Computed mutations in a minibinder against a glutathione-dependent peroxiredoxin

The target was a glutathione-dependent peroxiredoxin from unclassified Betaproteobacteria; the sequence used may be one domain of it.

Target sequence: MKIKENDSLPESTLFEYENQTINSFNVISETAGKKIILLGVPGAFTPTCSEKHLPEFLEHADDFFKKGVDEIWCLSVNDPFVMYAWGLVVKSTKKIRMISDGNAEFTKKIGLSEDLSKIGLGIRSNRYGMIINDGVASAVFIEDDPGKFENSKVKSILAKLN

Starting minibinder, the first baseline: GGALTPEEERRLRLARNIARSAAGEIERLGAAYPDSPAIVAVADEAVRRLRELARTVRSEEEMEEFAPEVHRLYLRLHREIERQQ

Co-folded model of the target and the binder:
Amino acid sequence: MKIKENDSLPESTLFEYENQTINSFNVISETAGKKIILLGVPGAFTPTCSEKHLPEFLEHADDFFKKGVDEIWCLSVNDPFVMYAWGLVVKSTKKIRMISDGNAEFTKKIGLSEDLSKIGLGIRSNRYGMIINDGVASAVFIEDDPGKFENSKVKSILAKLN
Amino acid sequence: GGALTPEEERRLRLARNIARSAAGEIERLGAAYPDSPAIVAVADEAVRRLRELARTVRSEEEMEEFAPEVHRLYLRLHREIERQQ
């Protein structure tokens, strides 16, 4: 069952490489009391994620912060080393947290997993954007096709923050 | 000195793991386009450079110094993929 507007986030563990350590955290506690923009992407280093989705949010990150967003998260079904390396390459690590859902647990629990094994990527995420308020998905923008970047654009998400 | 401290050894291993993981992911991406010699060639070059970095890097700081080269290879890969879409 796909996550919908105003659903509570499921309990799940996510991972992040930070300060030369692999850290794990609980989604519920880490989102508590915060407004977060979550970008779900099919994979690090992949074309649309790397050339369109992440760069657009990086370019407009300060616009989100000015509107009261506490953090921007980029989440993918990749290991934390891959997520960090990708962040270095696209130069996002100072403004966007590069979060690993390496076991696909969170992605499966929110109903947005995709089986991309036929093109060698394994179990991955749909492309989506989400506004999280205090552990609640207050807005959800899901792409119909992992290769498309239409519904989850900055413009759509900023419009919901007003 | 000459011998690395335990902390310096840990940082070295982490930096190498980061480069190795990135190389593996780029390799997987190139394999998703098996019928495109141009994409495969660019991916293979990027993988080769990242694996060389994984063998030679001595710290995370040194990896960050190589980020511009990796970025250029990464952009070439994505431009080639975009050209064939």

Every effect on binding described here was predicted, by scoring interfaces that were themselves generated by a model, and none was measured.

The first design carried a single mutation, P68Q, in the middle of the binder's third helix. In the baseline, Pro68 made no steady contact with the target. The mutation was predicted to boost binding by a large margin, and P68Q was carried into the baseline. Gln68 now lay against the target's Val89, and the whole binder shifted its pose. Near the start of helix 1, Arg10 gained a hydrogen bond to the target's Gln20 and Leu14 gained contact with Tyr84, while Arg11 and Ile18 lost some of theirs. Proline fits poorly inside a helix because its backbone nitrogen has no hydrogen to share, so its removal may have helped, although the shift in pose makes the gain hard to assign to one cause.

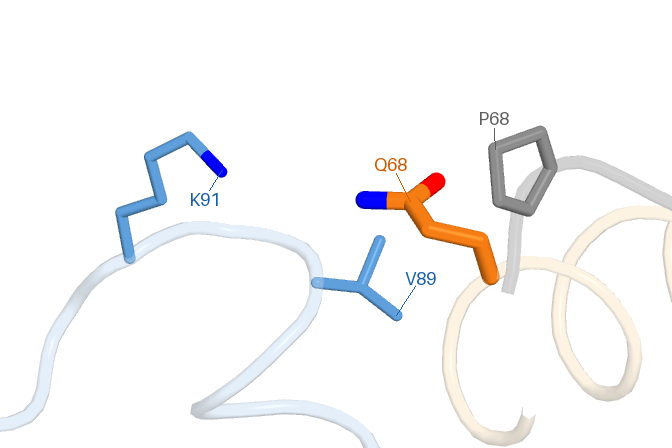
P68Q, with the old side chain in gray, the new one in orange and the target's Val89 and Lys91 in blue, the old binder being laid onto the new pose. The close-ups each come from a single predicted structure, whose polar contacts are dashed; the text follows the consensus of the predictions, so the two can differ.

The second design combined R28Q and A32G, both toward the end of helix 1. Arg28 had rested against the target's Gly120, and Ala32 against Ile119. Predicted affinity hardly moved, and the baseline stayed as it was. Gln28 kept the contact with Gly120, whereas Gly32 came only loosely near Lys118, Ile119 and Gly120. The binder's Tyr33 settled against Ile119, which may have made up for the methyl group lost at position 32.

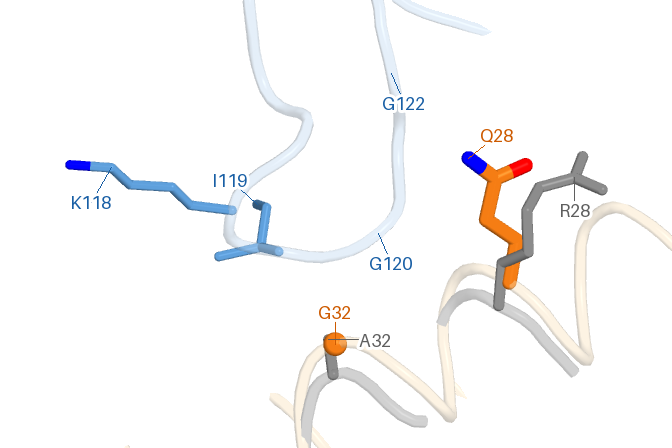
R28Q and A32G, shown with the target's Lys118, Ile119, Gly120 and Gly122.

Y33V changed the loop residue just after helix 1. Tyr33 had only grazed the target's Ile119. By the model, the mutated binder was less likely to bind, and the baseline was kept. Val33 made no steady contact with the target, and a new hydrogen bond from the binder's Glu25 to Asn78 did not compensate. The smaller side chain probably gave up what little cover the tyrosine offered, but so slight a contact explains the loss only in part.

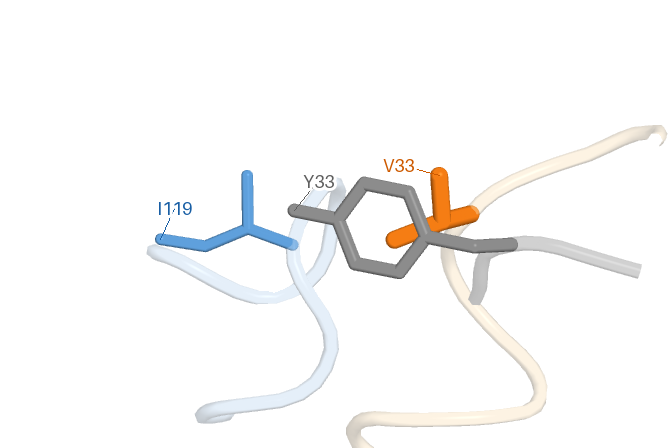
Y33V, shown with the target's Ile119.

The next design paired L14I in helix 1 with A67F in helix 3. Leu14 had lain against the target's Tyr17, Phe81 and Tyr84, and Ala67 against Ala85 and Leu88. The pair was far inferior to the baseline by the score, and neither mutation was kept. The model could not place this binder reliably, so its new contacts cannot be read. The bulk of phenylalanine in place of alanine may have been too much for the space, but the two mutations were made together and this design cannot separate them.

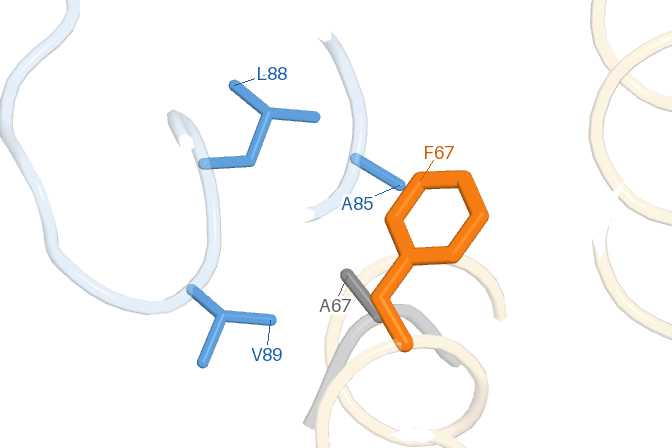
A67F, shown with the target's Ala85, Leu88 and Val89.

A67I tested a branched, greasy side chain at position 67, where the alanine touched the target's Ala85 and Leu88. The modelled interaction grew weaker, though not drastically, and the baseline stood. Ile67 reached Leu88 and Val89 but no longer Ala85, and the neighbouring Gln68 lost its contact with Val89. The likely reason is size: the larger side chain appears to have taken room that Gln68 had been using.

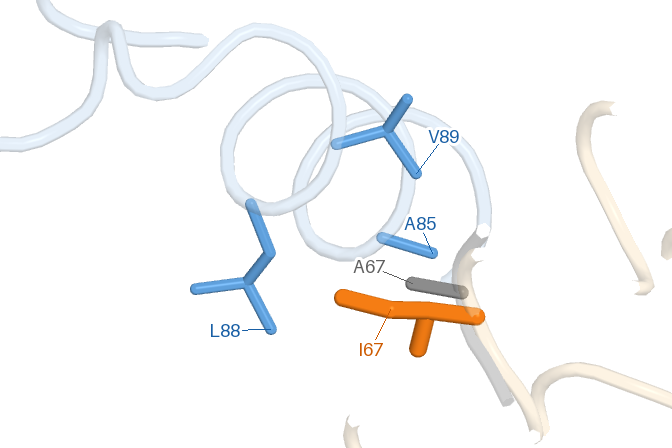
A67I, shown with the target's Ala85, Leu88 and Val89.

A67D placed a negative charge at the same position, against the same two nonpolar target residues. It was predicted to diminish binding severely, and the alanine was retained. The model again found no dependable placement for the binder, so no contacts can be described. A charged group facing Ala85 and Leu88 would have to shed water without gaining a partner there, which fits the result.

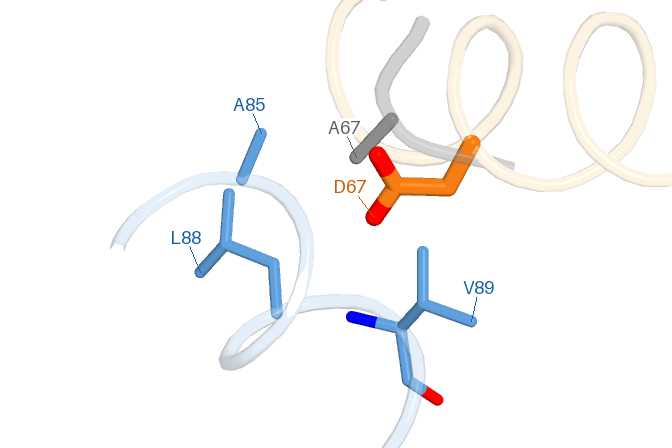
A67D, laid onto the earlier design's pose and shown with the target's Ala85, Leu88 and Val89.

A67S was the gentlest change in size at this position, since serine is alanine with one added hydroxyl. Predicted affinity nevertheless fell steeply, and the mutation was dropped. Ser67 still touched Leu88 but not Ala85, and Gln68 again lost Val89, while Tyr33 gained contact with Ile119. The added polarity against a greasy surface is a plausible cause, though the size of the drop seems larger than these contacts alone would suggest.

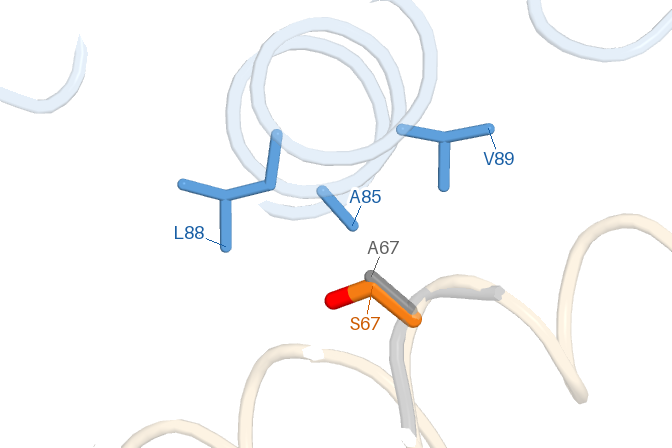
A67S, shown with the target's Ala85, Leu88 and Val89.

R28H returned to helix 1, where Arg28 lay against the target's Gly120. The score put the mutated binder level with the baseline, which was left unchanged. His28 came only lightly near Gly120, and Glu25 gained a hydrogen bond to Asn78. Glycine has no side chain for either residue to grip, so the arginine was probably contributing little there.

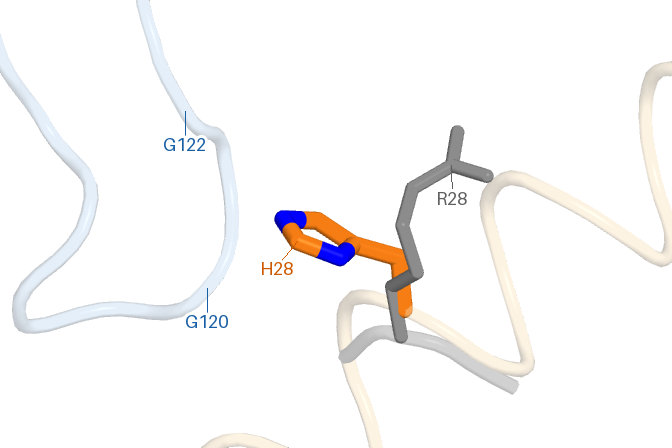
R28H, shown with the target's Gly120 and Gly122.

H71I replaced a histidine in helix 3 that sat against the target's Phe45, Ser50 and Val89. The mutated binder was much less likely to bind, by the model, and His71 was kept. Ile71 still touched Phe45 and Val89 but lost Ser50. Elsewhere, Glu25 gained a hydrogen bond to Asn78 but also came close to Asp79, which carries the same negative charge. With most of the local contacts preserved, the loss may reflect the missing aromatic ring beside Phe45.

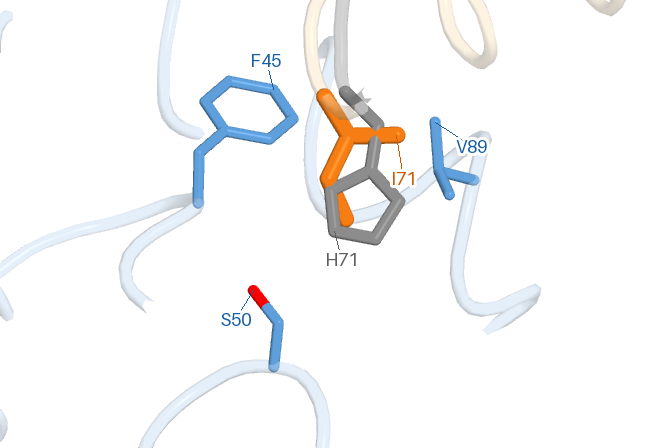
H71I, shown with the target's Phe45, Ser50 and Val89.

H71T put a smaller, polar side chain at that position, again in place of the histidine that met Phe45, Ser50 and Val89. This mutation, too, was far inferior by the score, and it was not adopted. Thr71 touched only Phe45. The side chain was probably too small to cover the surface the histidine had covered.

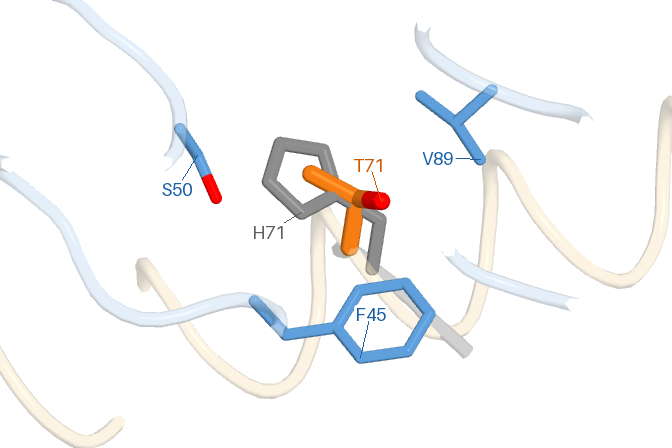
H71T, shown with the target's Phe45, Ser50 and Val89.

The following design joined R10N, near the start of helix 1, with H78Y, toward the end of helix 3. Arg10 had made a hydrogen bond to the target's Gln20 and lain against it, and His78 had touched Pro47. Together the two mutations were predicted to strengthen binding, by a clear step, and both were carried into the baseline alongside P68Q. Asn10 still lay against Gln20 but now made its hydrogen bond to Tyr17, and Tyr78 covered Thr46 as well as Pro47. The larger aromatic ring suits a proline surface, yet the gain belongs to the pair, since neither mutation was tried alone.

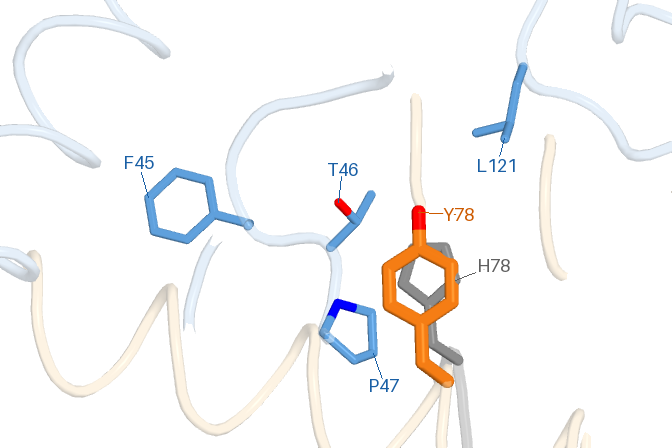
H78Y, shown with the target's Phe45, Thr46, Pro47 and Leu121.

R28Q was then tried by itself on the new baseline, in which Arg28 only skimmed the target's Gly120. Binding was predicted to be essentially unchanged, and the arginine stayed. Gln28 lay against Gly120 and made a hydrogen bond to its backbone, Glu25 gained one to Asn78, and Tyr33 met Ile119, while Ala67 lost Ala85. The local gains may have been offset by that loss in helix 3.

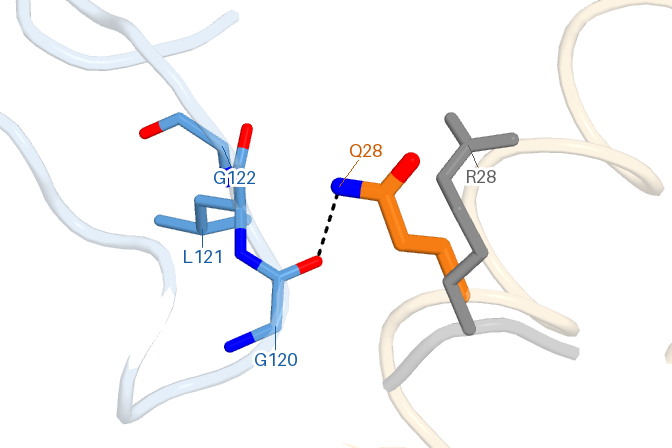
R28Q, shown with the target's Gly120, Leu121 and Gly122.

Another design combined N10T and I18Y, both in helix 1. Asn10 had held its hydrogen bond to the target's Tyr17 and its contact with Gln20, and Ile18 had lain against Phe81 and Ala85. The modelled interaction became far weaker, and both mutations were discarded. The binder had no trustworthy placement in the model, so the contacts give no explanation. Tyrosine is much larger than isoleucine and may have crowded the helix, but the part played by N10T remains unknown.

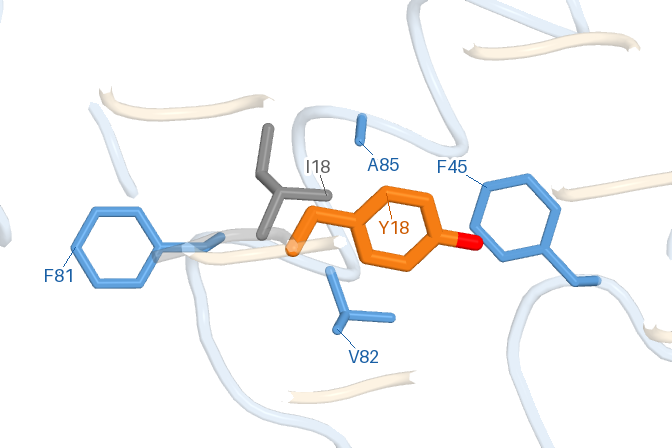
I18Y, shown with the target's Phe45, Phe81, Val82 and Ala85.

E25D shortened an acidic side chain in the middle of helix 1 while keeping its charge. Glu25 had formed a salt bridge with the target's Arg124 and lain against Leu121. The predicted affinity neither rose nor fell appreciably, and the glutamate was retained. Asp25 came only loosely near Asn78, Val82 and Arg124, while Asn10 gained a hydrogen bond to Gln20. The salt bridge, exposed to competition from water, perhaps counted for little in the score.

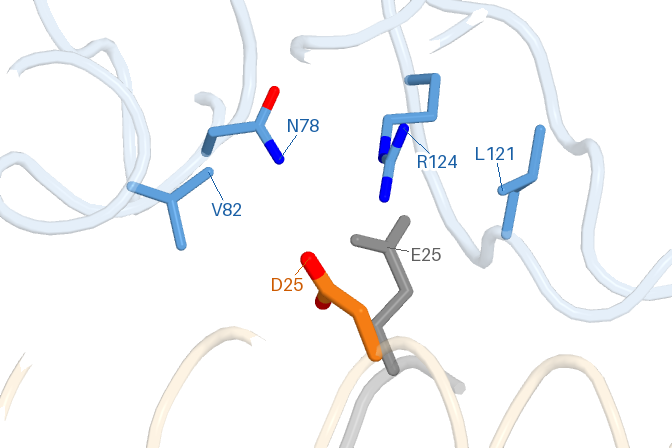
E25D, shown with the target's Asn78, Val82, Leu121 and Arg124.

H71F put a purely nonpolar ring where His71 touched the target's Phe45 and Val89. By the score the mutated binder was neither superior nor inferior, and the baseline stood. Phe71 met Phe45, Ser50 and Val89, while Met63, earlier in helix 3, lost its contact with Leu88. An aromatic ring of either kind seems to serve beside Phe45.

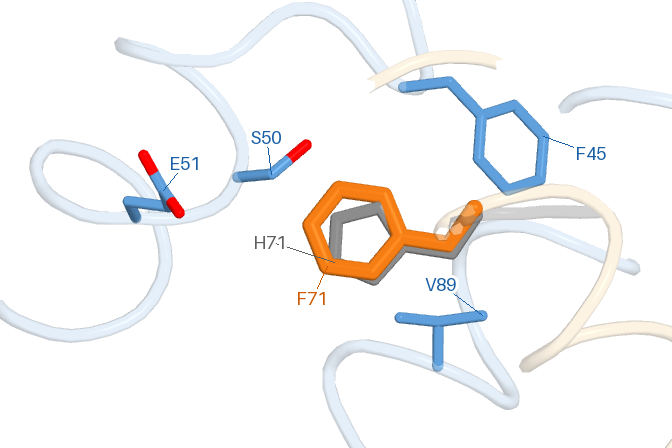
H71F, shown with the target's Phe45, Ser50, Glu51 and Val89.

The best design overall was therefore the starting binder with three mutations, R10N, P68Q and H78Y, and its predicted binding was far better than that of the start.

Final sequence: GGALTPEEENRLRLARNIARSAAGEIERLGAAYPDSPAIVAVADEAVRRLRELARTVRSEEEMEEFAQEVHRLYLRLYREIERQQ

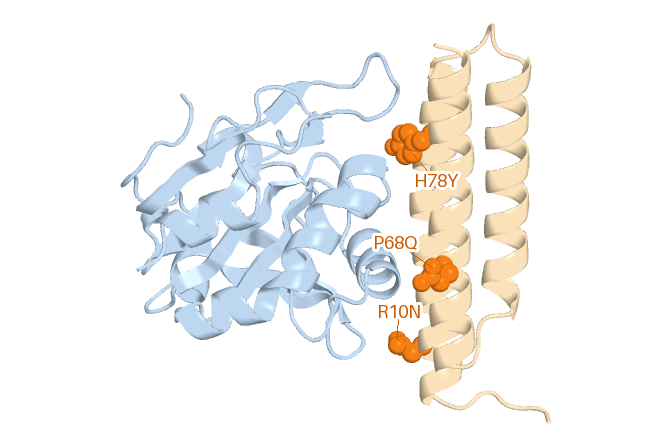
The whole final complex, with the target in pale blue, the binder in pale orange and the side chains that differ from the start as orange spheres.

The predictions favor a binder that lays two helices on this target. In helix 1, Leu14, Asn17 and Ile18 meet a patch formed by the target's Tyr17, Phe81, Tyr84 and Ala85. Leucine and isoleucine suit that greasy, aromatic surface, but positions 14 and 18 were changed only in pairs that failed, so how strictly they need these residues is unresolved. Position 10, beside Tyr17 and Gln20, favors a polar side chain; asparagine was part of a successful pair, without proof of its own share.

In helix 3, position 67 gave the clearest lesson. It faces Ala85 and Leu88 and is best left as alanine: isoleucine, serine and aspartate each lowered predicted binding, and phenylalanine failed in company with L14I. Bulk, polarity and charge are all to be avoided there. Position 68 favors glutamine over proline, near Val89. Position 71 wants an aromatic ring against Phe45 and Val89, since histidine and phenylalanine scored alike while isoleucine and threonine fared far worse. Position 78 probably benefits from tyrosine over Thr46 and Pro47, though that gain was shared with R10N.

The edge near Gly120 and Arg124 appears more forgiving. Position 28 accepted arginine, glutamine or histidine, and position 25 accepted either acid, so changes there promise little by the model. Tyr33 is better kept, despite its faint contact with Ile119.